Biochemist: The target is ribosome-binding factor A from the Parcubacteria group: MKTTKAEKMREAIRHAAAEFMAEASNRTSLVTVTNVHLAKRGDSATVLITVFPDDKEKEALEFASRQGGALRDFISKRISLQRVPYISFALDVGEKNRQKLDELSNS

The starting minibinder is: SKEELRKLKEYFRRLFAQARKFRDAGQYAKLIEYLDALIESLKSDKKWYKDDPDKVKALEFFLAEAQDFRKEAVAAA

Folding the sequences together gives this model.
Amino acid sequence: MKTTKAEKMREAIRHAAAEFMAEASNRTSLVTVTNVHLAKRGDSATVLITVFPDDKEKEALEFASRQGGALRDFISKRISLQRVPYISFALDVGEKNRQKLDELSNS
Amino acid sequence: SKEELRKLKEYFRRLFAQARKFRDAGQYAKLIEYLDALIESLKSDKKWYKDDPDKVKALEFFLAEAQDFRKEAVAAA
Repeated sequence: MKTTKAEKMREAIRHAAAEFMAEASNRTSLVTVTNVHLAKRGDSATVLITVFPDDKEKEALEFASRQGGALRDFISKRISLQRVPYISFALDVGEKNRQKLDELSNS
Repeated sequence: SKEELRKLKEYFRRLFAQARKFRDAGQYAKLIEYLDALIESLKSDKKWYKDDPDKVKALEFFLAEAQDFRKEAVAAA
């Protein structure tokens, strides 16, 4: 009972989003998909990203946010899901803090 | 899942172990900076796992521990 459809769906969305962003991104910033959080009801998913350099975060997030429908279409064509959730994007603040923790540990 | 919860707990326990190393070495400025980043990471994870009560409970425990540790570090600095 531990492996769930939600866990499999979450990972499938993460993989598709990473592939989509690699194909759709431009050369002004590096956008990395780091996590996906699926709502309890499964009707929406938030794709978490990090952006390098930091001063491109707003531009990259705005671009990604406009791509929700395109990503949903991309997923529906590549992955057999019962229902593709509504997709939104957010910055992965936790991952940024984890990277800082790693830096502090190594310096 | 139970495995995901275990991995989450192990991850944060390792981070606390590193913080204790900074304390034991007397590096309080670095310890405080490290604990600030740890606290913000815990707050962010708690937000994203809000629908998983077992993970939220673990994150609340670690957050309280990190905040207490920070208070101790500031007092000792």

Structural biologist: Every structure and binding outcome here is computed, not measured.

Biochemist: What does A58V do in the binder's third helix?

Structural biologist: A58 has no steady contact with the target. The substitution is predicted to be helpful and enters the working design. V58 makes no steady contact either. Binder E4 is no longer near the like-charged target E7, but the contacts offer no clear explanation.

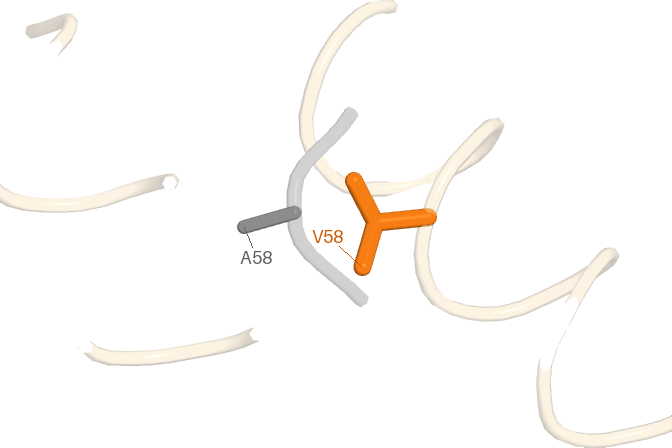
A58V, with no target residue close enough to draw; close-ups show old side chains in gray, new ones in orange and target residues in blue. These views use one predicted model apiece and draw its polar contacts as dashes; the text follows the consensus of the predictions, so the two can differ.

Biochemist: And A37E/L38I, in the second helix?

Structural biologist: A37 rests against target N97, K100 and L101, and L38 against L101. The pair comes out far behind in the prediction, with no reliable binding arrangement. Glutamate may be too large and charged for that spot, though either substitution could be responsible.

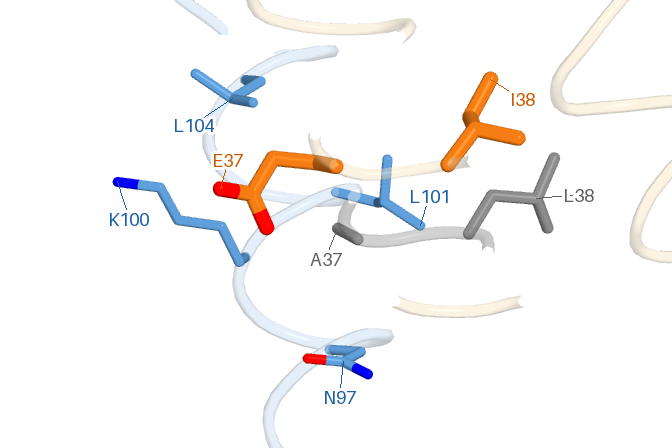
A37E/L38I beside target N97, K100, L101 and L104.

Biochemist: What about L38F/F61R?

Structural biologist: L38 packs against target L101, while F61, in the third helix, has no steady target contact. This design comes out ahead in the prediction, and both substitutions are kept. F38 only grazes L101 and R61 has no steady partner, so the contacts explain little, and neither can take the credit alone.

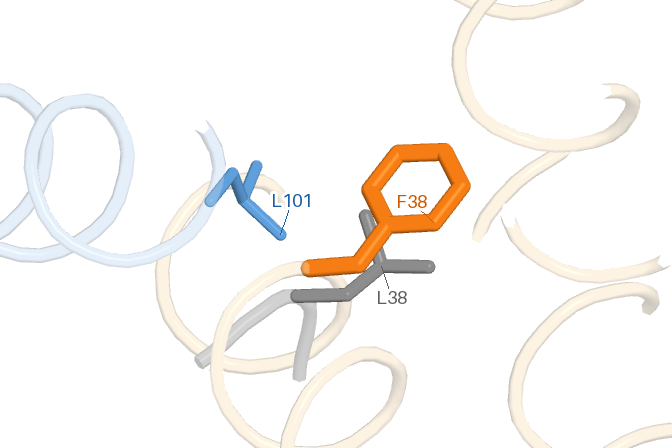
L38F near target L101.

Biochemist: Does reversing a charge with K57E matter?

Structural biologist: K57, in the third helix, makes no lasting contact with the target. The swap is predicted to be harmless but no improvement, so lysine stays. E57 also lacks a partner, which probably explains the indifference.

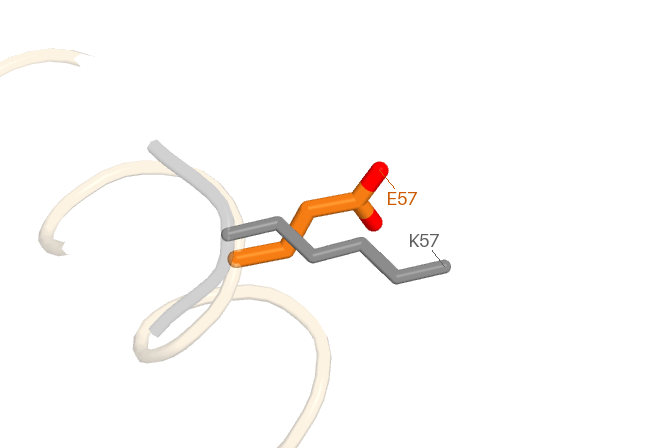
K57E, with no target residue near enough to show.

Biochemist: How does E40D fare?

Structural biologist: E40, in the second helix, brushes target N97. Shortening it is predicted to be harmful. D40 still brushes N97, and binder Y49 gains contact with target H37, but binder A37 loses N97. Aspartate favors helices less than glutamate does, which may unsettle this stretch.

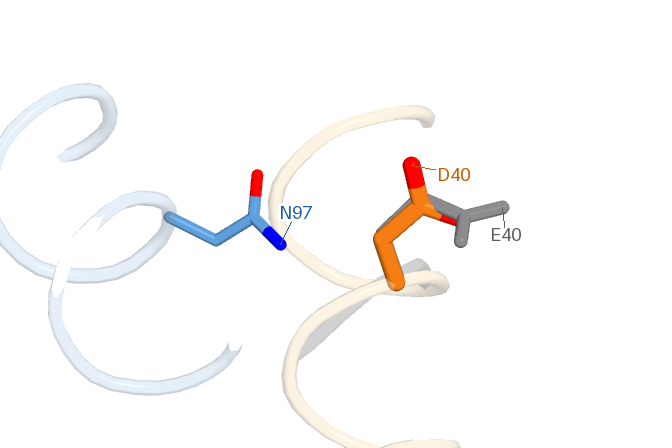
E40D next to target N97.

Biochemist: What happens with L15E/F22I in the first helix?

Structural biologist: L15 lies against target L101, and F22 lightly touches L104 and S105. Together the substitutions are predicted to be very harmful, leaving no dependable model of the complex. A charge facing the greasy L101 is a plausible cause, although losing the ring at 22 could contribute.

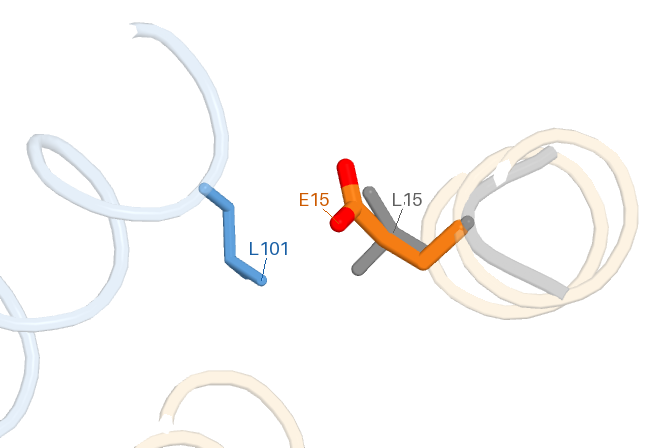
L15E overlaid on the earlier design's pose, with target L101.

Biochemist: Suppose F38Y adds a hydroxyl?

Structural biologist: F38 just reaches target L101. Tyrosine comes out behind in the prediction. It packs more fully on L101, but the backbone hydrogen bond from binder W48 to target H37 disappears. Perhaps the hydroxyl is awkward to accommodate and shifts the binder.

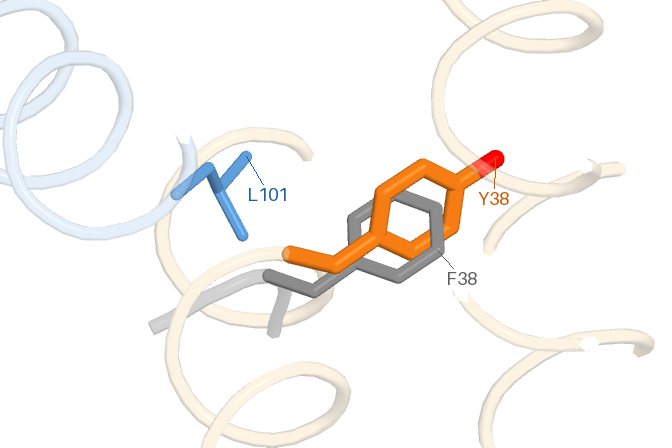
F38Y beside target L101.

Biochemist: And D45F?

Structural biologist: D45, in the second helix, forms a salt bridge with target R98. Replacing it is predicted to be strongly harmful. The binder adopts another pose, with F45 against target L30 and F52. The lost charge pair probably helps hold the original orientation.

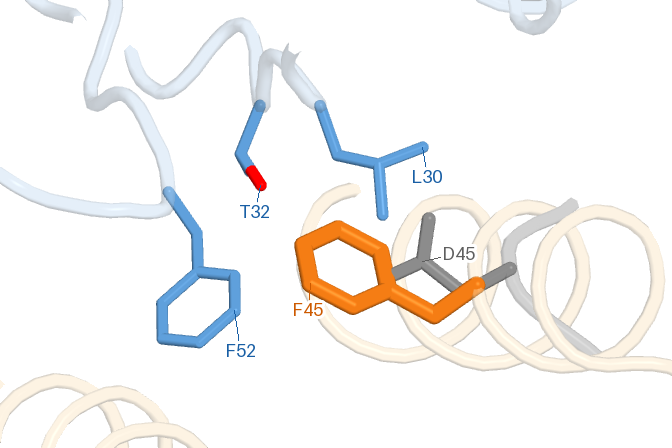
D45F with target L30, T32 and F52, the old binder overlaid on the new pose.

Biochemist: What does A37V do?

Structural biologist: A37 nestles among target N97, K100 and L101. In the prediction, valine comes out behind. It touches the same residues, but binder E33 loses both its packing and its salt bridge with K100. The branched side chain may be too bulky for so close an approach.

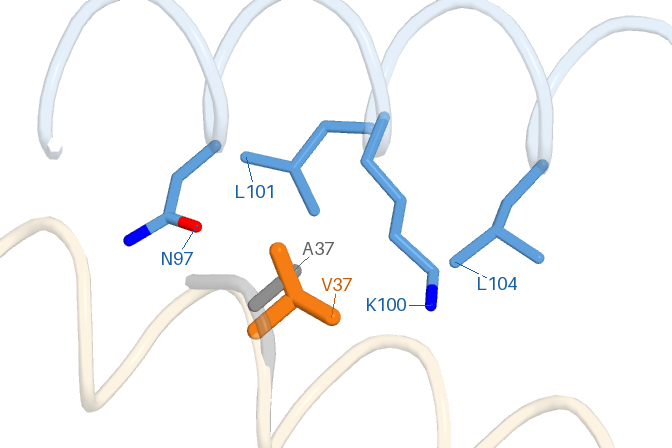
A37V among target N97, K100, L101 and L104.

Biochemist: How about Y11K/F38H?

Structural biologist: Y11, in the first helix, skims target R98, and F38 skims L101. The combination falls far behind in the prediction, and no convincing pose emerges. Lysine might repel R98, and histidine brings polarity near L101, but their effects cannot be separated.

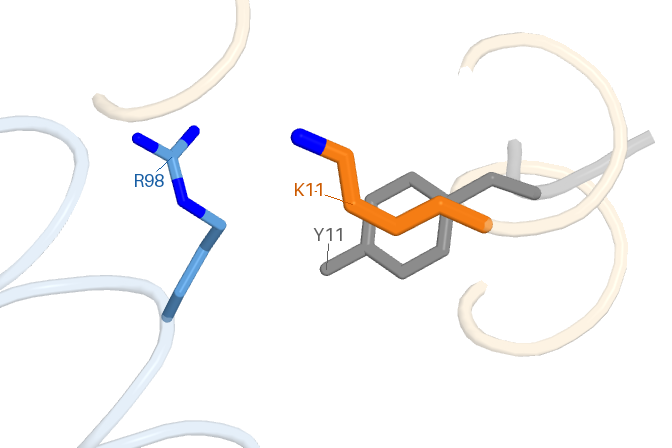
Y11K near target R98.

Biochemist: And threonine at 37, A37T?

Structural biologist: The alanine again starts against target N97, K100 and L101. Threonine is predicted to be harmful, although it keeps those contacts. It branches close to the backbone as valine does, suggesting that this position needs something small, whatever the polarity.

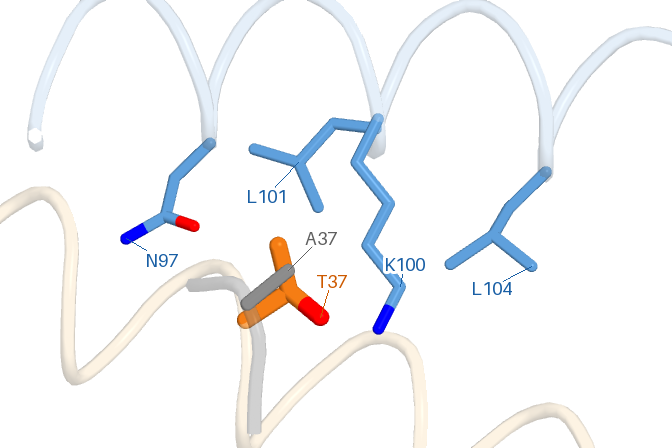
A37T with target N97, K100, L101 and L104.

Biochemist: What comes of S41I?

Structural biologist: S41, in the second helix, makes only glancing contact with target G94, N97 and L101. Isoleucine is predicted to be helpful and joins the working design. It packs against N97, R98 and L101, and binder E40 now settles against N97 too. It likely fills space that serine leaves open, covering the leucine and the hydrocarbon portion of the arginine.

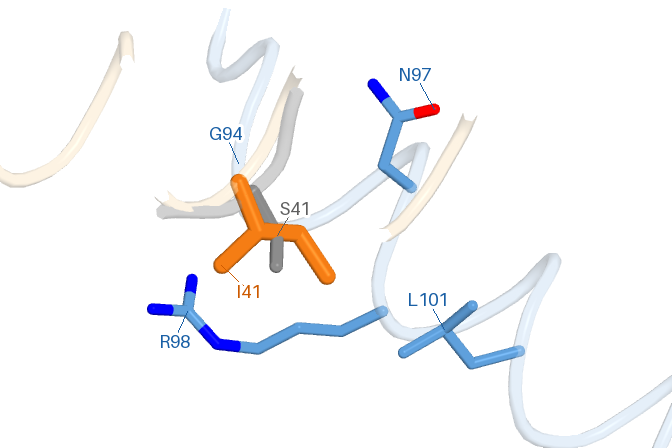
S41I facing target G94, N97, R98 and L101.

Biochemist: What about two valines, Q18V/F38V?

Structural biologist: Q18, in the first helix, leans on target S105, while F38 has marginal contact with L101. The pair comes out about level in the prediction and is not carried forward. V18 hardly reaches S105, whereas V38 packs against L101. A loss and a gain may cancel, but a ring at 38 appears dispensable in this combination.

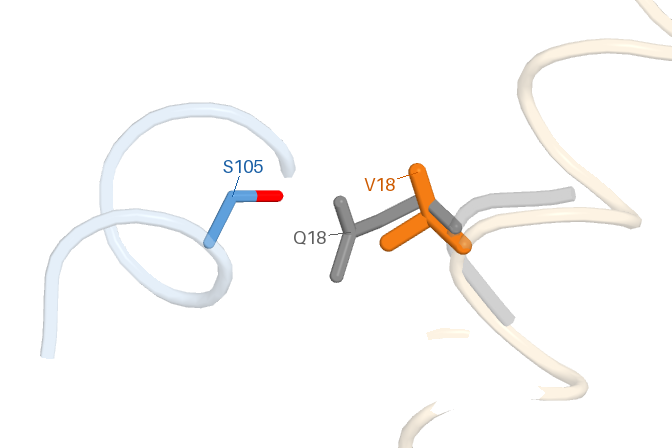
Q18V beside target S105.

Biochemist: How does I41E turn out?

Structural biologist: I41 sits against target N97, R98 and L101. Glutamate is predicted to be very harmful. It forms a salt bridge with R98, and binder Y11 gains packing there, but the packing at 41 is gone, and binder A37 and E40 lose theirs with N97. The charge pair apparently cannot make up for the missing hydrophobic contact.

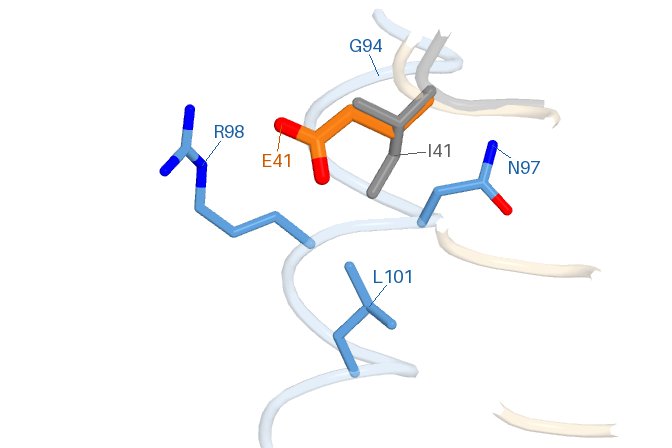
I41E with target G94, N97, R98 and L101.

Biochemist: And Y34V/D45Y?

Structural biologist: Y34, in the second helix, covers target L101 and L104, and D45 pairs with R98. This design lands far behind in the prediction, without a trustworthy pose. It gives up both a broad hydrophobic contact and the salt bridge, so the importance of Y34 alone remains uncertain.

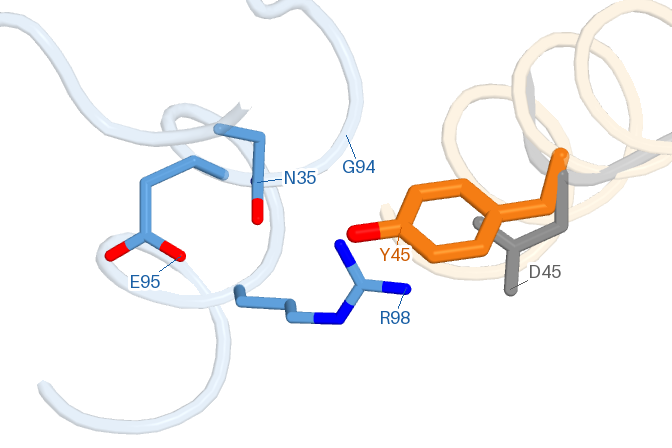
D45Y overlaid on the earlier design's pose, with target N35, G94, E95 and R98.

Biochemist: What does F38Y/D45W give?

Structural biologist: F38 lightly contacts target L101, and D45 bridges to R98. The prediction puts this pair far behind. Y38 packs on L101, but W45 finds no steady partner. Tyrosine alone is already unfavorable in an earlier design, and losing the salt bridge probably adds to the cost.

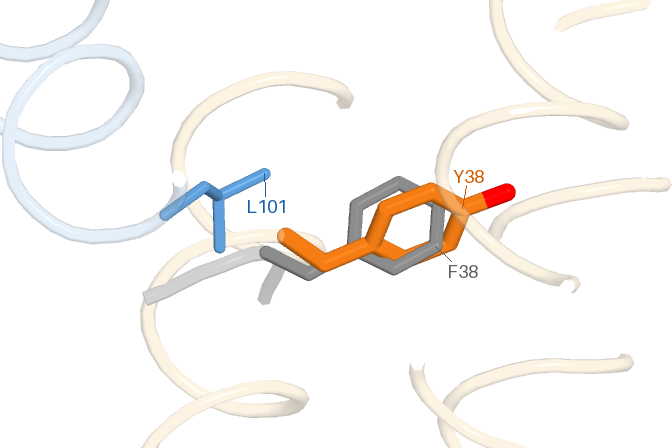
F38Y against target L101.

Biochemist: Which design is best overall?

Structural biologist: The one carrying L38F/S41I/A58V/F61R, which comes out far ahead of the start in the prediction, with a confidently modelled interface: SKEELRKLKEYFRRLFAQARKFRDAGQYAKLIEYLDAFIEILKSDKKWYKDDPDKVKVLERFLAEAQDFRKEAVAAA

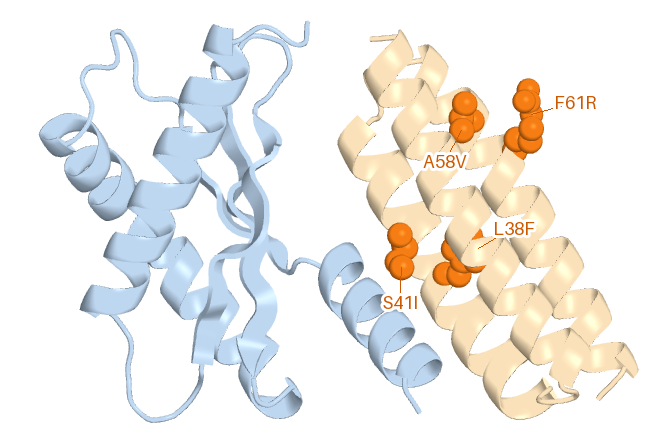
The whole final complex, with the target pale blue, the binder pale orange and side chains that differ from the start as orange spheres.

Biochemist: So what does this target want from a binder?

Structural biologist: The predictions favor hydrophobic cover around target L101 and L104, supplied by binder L15, Y34 and I41, with a small alanine at 37. Position 38 seems to suit nonpolar side chains. Alongside that patch, acidic D45 and E33 pair with target R98 and K100, and glutamate at 40 is preferred to aspartate against N97.

Further out, binder Q18 meets target S105, K30 hydrogen-bonds to S107, W48 lies on H37, T46 and L48, and D51 rests on K40, though no substitution tests these in isolation.

The predictions argue against branching at 37, tyrosine at 38, an acid at 41 and aromatics in place of D45. Charges at 15 and 37 are also suspect, on the weaker evidence of paired substitutions.